Editing a nanobody against a Bacillales MpsC domain protein

The surface this nanobody covers is mostly helical, with a stretch of hydrophobic side chains bordered by charged residues and a few loop positions. It belongs to a Na+-translocating membrane potential-generating system MpsC domain-containing protein from Bacillales. All structures and effects on binding described here are computed, and none has been measured.

The target sequence, which may be one domain of the protein: MTRIVHTFNNLVRDVRKKHVGKGPDQITTRFVGSWAVCEMKGNMTSVEKFAIRNDEGKRIVRELRTTFVKEIYKESQIRSEIENVVDAKLITLFCDFDVELDIAVTVYVFDRPLGLDGDT

The starting nanobody: QVQLQQSGGGLVQAGGSLRLSCAASGRTSSIKTTGWFRQAPGKEREFVGGILRVLSFTTYADSVRGRFTISRDDAKATVYLQMNSLKPEDTAVYYCATSPFFILEFNPENFDIWGQGTQVTVSS

Predicted structure:
Amino acid sequence: MTRIVHTFNNLVRDVRKKHVGKGPDQITTRFVGSWAVCEMKGNMTSVEKFAIRNDEGKRIVRELRTTFVKEIYKESQIRSEIENVVDAKLITLFCDFDVELDIAVTVYVFDRPLGLDGDT
Amino acid sequence: QVQLQQSGGGLVQAGGSLRLSCAASGRTSSIKTTGWFRQAPGKEREFVGGILRVLSFTTYADSVRGRFTISRDDAKATVYLQMNSLKPEDTAVYYCATSPFFILEFNPENFDIWGQGTQVTVSS
Repeated sequence: MTRIVHTFNNLVRDVRKKHVGKGPDQITTRFVGSWAVCEMKGNMTSVEKFAIRNDEGKRIVRELRTTFVKEIYKESQIRSEIENVVDAKLITLFCDFDVELDIAVTVYVFDRPLGLDGDT
Repeated sequence: QVQLQQSGGGLVQAGGSLRLSCAASGRTSSIKTTGWFRQAPGKEREFVGGILRVLSFTTYADSVRGRFTISRDDAKATVYLQMNSLKPEDTAVYYCATSPFFILEFNPENFDIWGQGTQVTVSS
């Protein structure tokens, strides 16, 4: 259980680093039934921190961050990697980003209960 | 595969303007980020500005903000760097570079395909 959570978090961090240039400072994952609920803090780059100094920039950064996540997991190799960690198929994901707190949340929805409830 | 061909550049007096072009060929639909960098003699390559395909989001280094503008022409698969109010300190070889990822840390190491470079010389 602890090994699976660490493996999951390392994969999520590495994917973000590769596809954005920076991974989150902190990542916490909880498994609930067929869901993996992943909270990430400290995501923003210096470019984004500058952009959010006005309201238009805040809107754009939120949209960029949610769009990135959906585009990243369209890649079959990335999907296969995360599916192999939990031994289940990824059906869909939901995500949002709080610009003020620099918090990203992604909920990965798998095709079966994972048997990992309570892991962090 | 993506290839980049740069054009524009040359000699211009201080206060003048130039427009650089970065034309992509090959699998151009894979390009998600284009960055402009420059390198003066004896110095490291430094970030100038960048554009993301998503939302056409642009960002600039402080030294050029308000003077340089990046734009994109999707039909020609070309990114432009419009340089206005040029100063002698803008003299450098300018490079465009692309990434198949949504790069928001504009370090040269995050870009894998580079143009050949274009000399810009600004005389006083």

Residues are numbered sequentially along each chain, without an antibody numbering scheme. In the starting model, the binder's CDR2 residues L52, V54, L55, F57 and T59 lie across target V47, A51, I60, E63, L64 and F68. CDR3 runs alongside target K18 to G21, making backbone hydrogen bonds there, and also reaches target T45, V47, E48, F68 and E71. Each variant is made from the best design so far, the incumbent, and compared with it.

The first variant, F102->H in CDR3, is predicted to improve binding. The phenylalanine rests against target F68 and E71 while its backbone bonds to that of target H19. Histidine keeps the backbone bond and the F68 contact, and forms a hydrogen bond with E71. A ring with polar nitrogens probably suits a site between an aromatic and an acidic neighbour. H102 is carried forward.

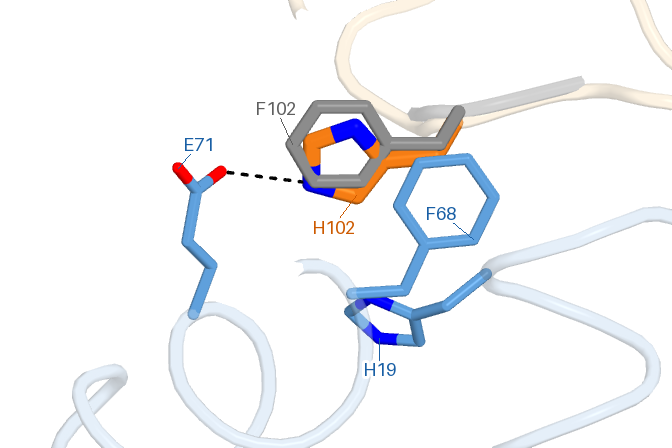
F102->H beside target H19, F68 and E71, with the old side chain in gray, the new one in orange and target residues in blue. Here and below, any dashes link polar atoms that lie close in one sampled model; a bond that most other predictions lack is treated as absent in the text.

L104->N, also in CDR3, is predicted to impair binding severely. Leucine sits among target V20, T45, E48 and F68. Asparagine preserves the backbone bonds and adds hydrogen bonds to T45 and E48, but gives up the packing against V20 and F68. Polar groups must shed water to enter an interface, so the new bonds may not repay the lost hydrophobic contact. L104 stays.

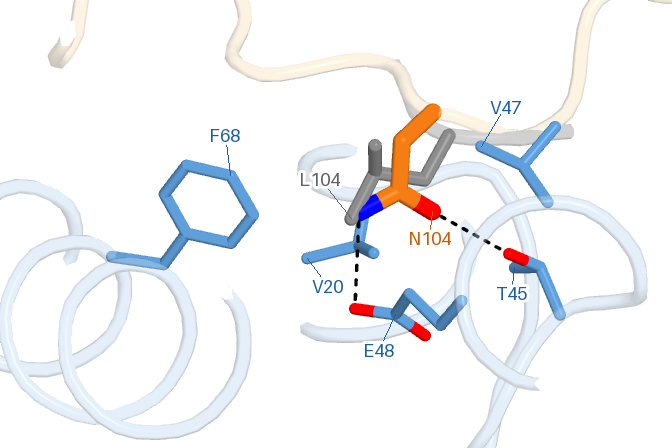
L104->N with target V20, T45, V47, E48 and F68.

In CDR2, F57->M is predicted to impair binding greatly. The phenylalanine ring covers a patch formed by target V47, A51, I60 and L64, which methionine only grazes. Binder L52, V54 and L55 each lose a contact too, despite some gains in CDR3. Being hydrophobic is apparently not enough here, and a flexible chain may be a poor substitute for a broad, rigid ring. The incumbent keeps F57.

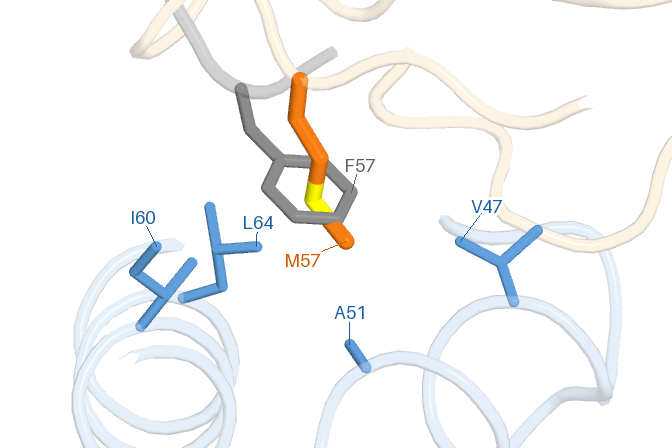
F57->M with target V47, A51, I60 and L64.

The CDR2 edit L52->T is predicted to improve binding. Leucine leans on target F68, whereas the smaller threonine only brushes target L64, and binder L104 also stops packing against target T45. These lost contacts do not explain the gain. The variant, carrying L52->T + F102->H, becomes the incumbent.

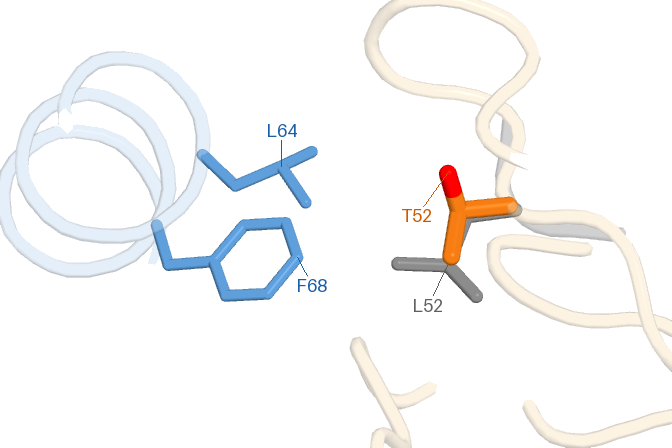
L52->T with target L64 and F68.

With F101->G in CDR3, predicted binding is essentially unchanged. The ring lies against target K18 and H19, and glycine retains only a faint contact with H19. Since a whole side chain can go at little cost, this packing probably contributes less than its appearance suggests. The edit is not adopted.

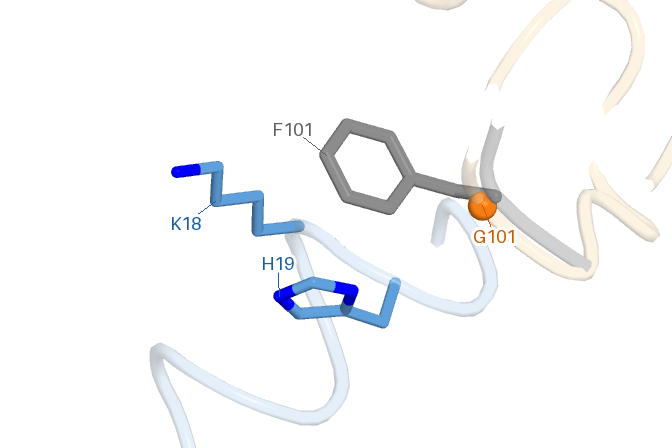
F101->G with target K18 and H19.

F101->Y is predicted to leave binding about the same. Tyrosine meets target K18 and H19 as phenylalanine does, and its hydroxyl adds no new contact. Together with the glycine result, this suggests a tolerant position. F101 remains in the incumbent.

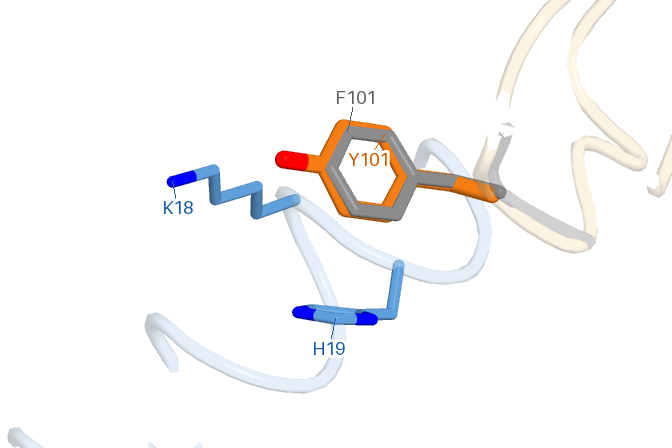
F101->Y with target K18 and H19.

The next variant, L104->P, is predicted to impair binding sharply. Leucine supplies both side-chain packing and backbone hydrogen bonds to target V20 and T45. With proline, the binder cannot be placed reliably, so there are no new contacts to read. Proline lacks an amide hydrogen and restricts the backbone, either of which could disrupt this stretch. The edit is dropped.

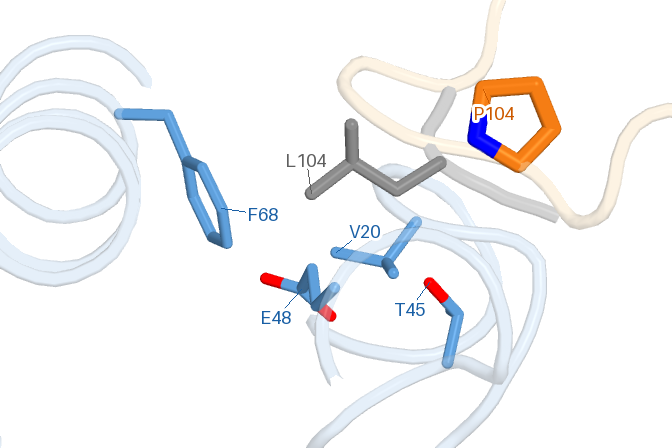
L104->P with target V20, T45, E48 and F68.

I103->A in CDR3 is predicted to impair binding by a wide margin. Isoleucine makes only glancing contact with target K18 through G21, and alanine with H19 and V20. Its neighbours gain some packing, but binder L104 loses its backbone hydrogen bond to target T45. The branched isoleucine may therefore matter by shaping the loop, and it is retained.

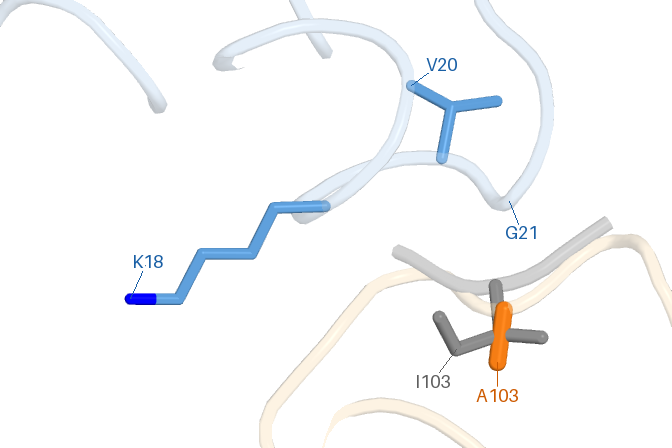
I103->A with target K18, V20 and G21.

Further along CDR3, E105->P is predicted to impair binding severely. In the incumbent, the glutamate lies against target G21 and shares a backbone hydrogen bond with target V20. The proline variant yields no trustworthy model of the complex. Disturbed backbone pairing is a plausible cause, so the result says little about the need for a negative charge. E105 stays.

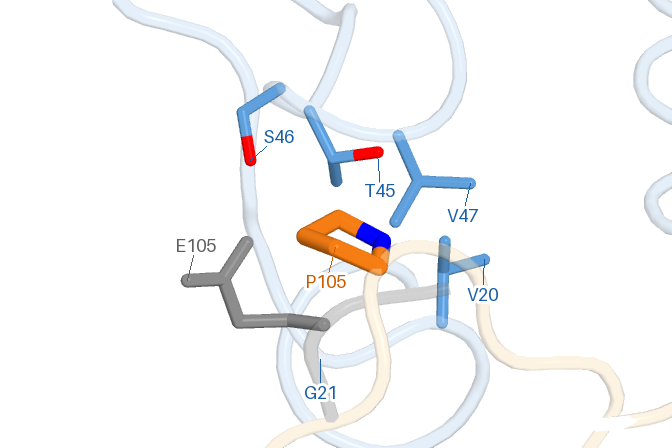
E105->P, with the variant laid onto the earlier design's pose, beside target V20, G21, T45, S46 and V47.

Back in CDR2, T59->W is predicted to impair binding greatly. Threonine contacts target V47. Tryptophan keeps that contact and reaches target F50, but the binder's framework R65 loses its own contact with F50. The bulky ring may simply displace a useful neighbour and crowd the site. The incumbent stands.

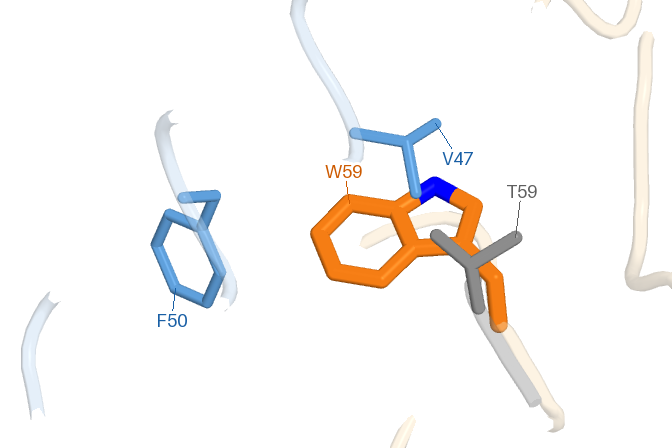
T59->W with target V47 and F50.

F57->G is predicted to impair binding. Glycine makes no lasting contact with the hydrophobic patch that the ring covers, and binder V54 and L55 lose contacts while binder L104 gains some with target T45 and V47. As with methionine, the loss spreads through CDR2, suggesting that the ring helps seat the whole loop. F57 is kept.

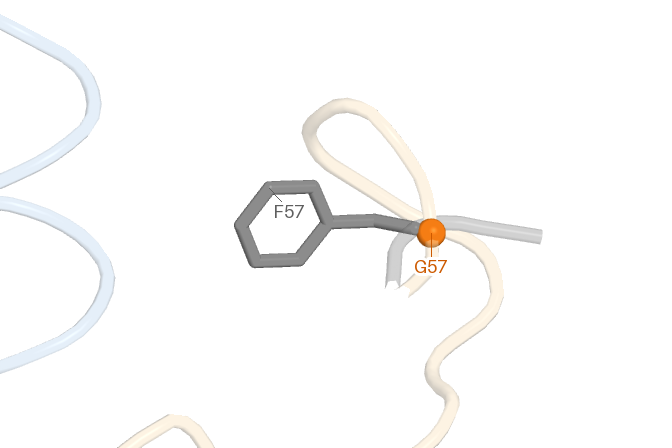
F57->G, with the old binder laid onto the new pose and no target residue near enough to be drawn.

The variant H102->V is predicted to impair binding strongly. In the current incumbent, histidine packs against target F68 and E71. Valine holds on to F68 and the backbone bond with target H19 but no longer reaches E71, and binder L104 loses its contact with F68. Both rings tried here span F68 and E71, and valine is probably too short to do so. H102 remains.

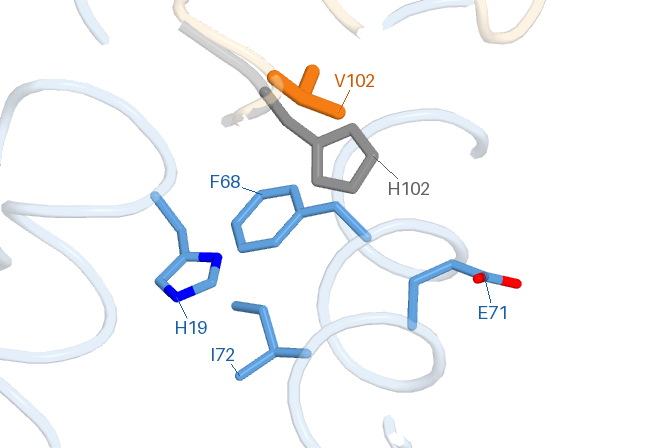
H102->V with target H19, F68, E71 and I72.

T59->P is predicted to improve binding. Proline touches target V47 just as threonine does, while the binder's framework F47 now joins in against that valine and binder E105 gains contact with target T45. A compact, rigid residue may settle the surrounding structure. Unlike binder positions 104 and 105, this one has no backbone bond to the target for proline to disturb. P59 joins T52 and H102 in the incumbent.

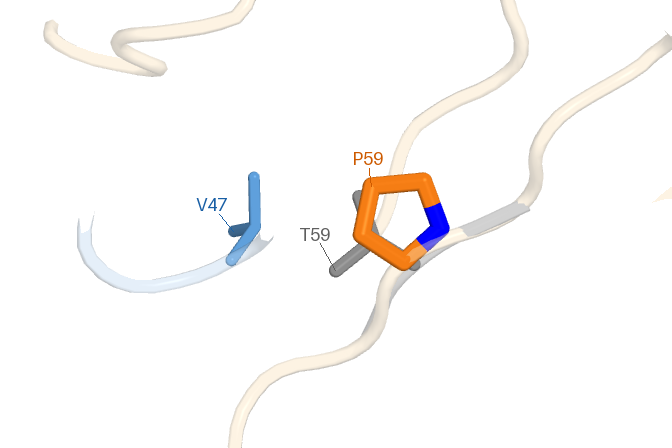
T59->P with target V47.

At binder position 52, T52->A is predicted to impair binding heavily. Threonine's light touch on target L64 disappears, and binder V54 comes away from target T67 and F68. With both the larger leucine and the smaller alanine faring worse, threonine may have the size or hydroxyl needed to support the shape of CDR2. It stays.

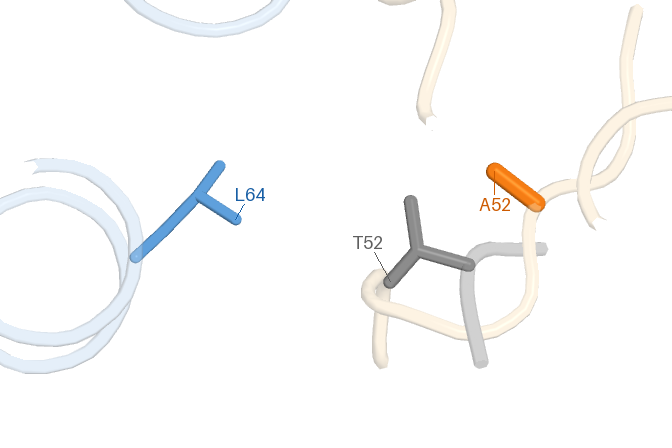
T52->A with target L64.

L104->N, now made on the updated incumbent, is again predicted to impair binding severely. Asparagine keeps the backbone bonds, hydrogen-bonds to target E48 and this time retains contact with target F68, although binder V54 loses its own. Both asparagine variants give up this position's packing on target V20, which points to that nonpolar contact as part of leucine's value. The incumbent is unchanged.

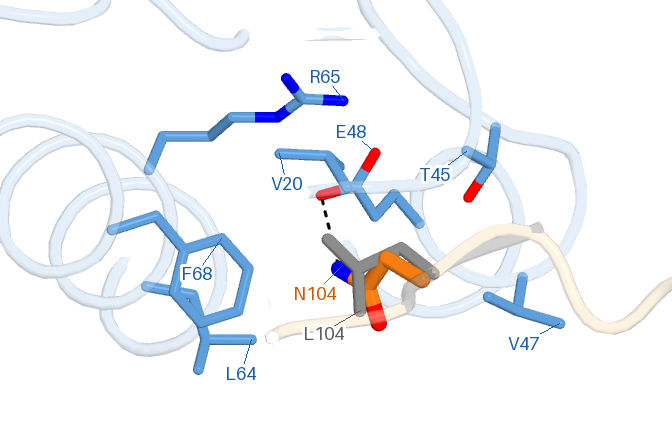
L104->N with target V20, T45, V47, E48, L64, R65 and F68.

The edit I103->G is predicted to impair binding greatly. In place of isoleucine's light contacts, glycine forms a backbone hydrogen bond with target H19. Other contacts appear, including a salt bridge from binder K32 to target E75, while binder F47 leaves target V47. The contacts alone do not account for so large a loss. As with alanine, removing the branched side chain may leave the loop less ready to adopt its bound shape. I103 is kept.

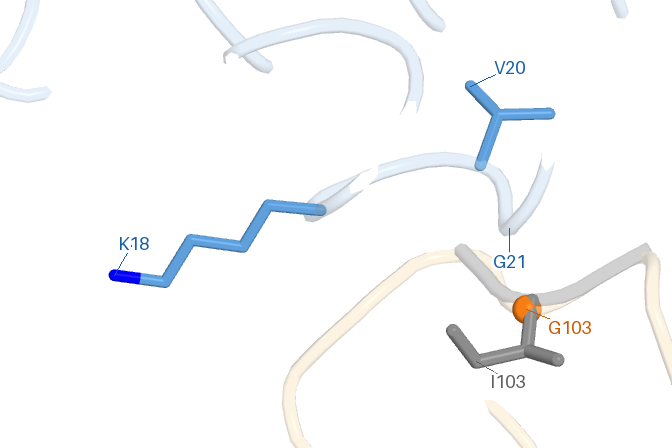
I103->G with target K18, V20 and G21.

P59->L is predicted to impair binding sharply. Leucine still touches target V47, but binder F47, F57 and F106 all lose contact with it. This echoes the tryptophan variant, in that a larger residue seems to keep its own contact at its neighbours' expense. P59 is retained.

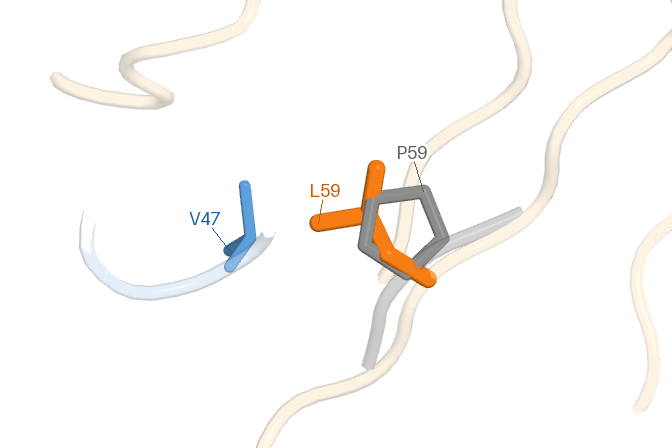
P59->L with target V47.

The best design overall carries L52->T + T59->P + F102->H. It is predicted to bind far better than the starting nanobody, and its interface is modelled with confidence.

Its sequence is: QVQLQQSGGGLVQAGGSLRLSCAASGRTSSIKTTGWFRQAPGKEREFVGGITRVLSFTPYADSVRGRFTISRDDAKATVYLQMNSLKPEDTAVYYCATSPFHILEFNPENFDIWGQGTQVTVSS

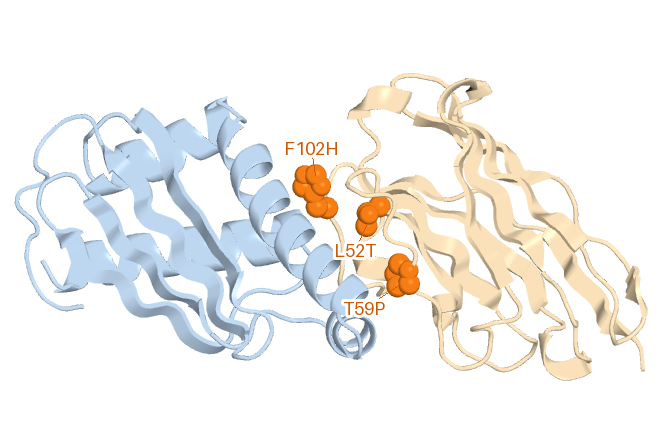
The whole final complex, with the target in pale blue, the binder in pale orange and the side chains from L52->T + T59->P + F102->H as orange spheres.

Against this target, the predictions favor a binder that covers the hydrophobic helical surface while pairing its backbone with target H19 and V20. In CDR2, that means an aromatic ring at position 57 over target V47, A51, I60 and L64, with nonpolar V54 and L55 alongside. Threonine is the preferred residue among those tried at binder position 52, and a compact proline at 59 lets binder F47, F57 and F106 gather around target V47.

In CDR3, the predictions favor a polar ring at 102 near target F68 and E71, a branched isoleucine at 103, and a hydrophobic leucine at 104 against target V20 and F68. Binder position 101 accepts both glycine and tyrosine. The edits they disfavor are proline at 104 or 105, a polar replacement at 104, loss of the ring at 57 or 102, bulk at 59, and very small residues at 52 or 103, even though the side chains at those last two positions hardly reach the target.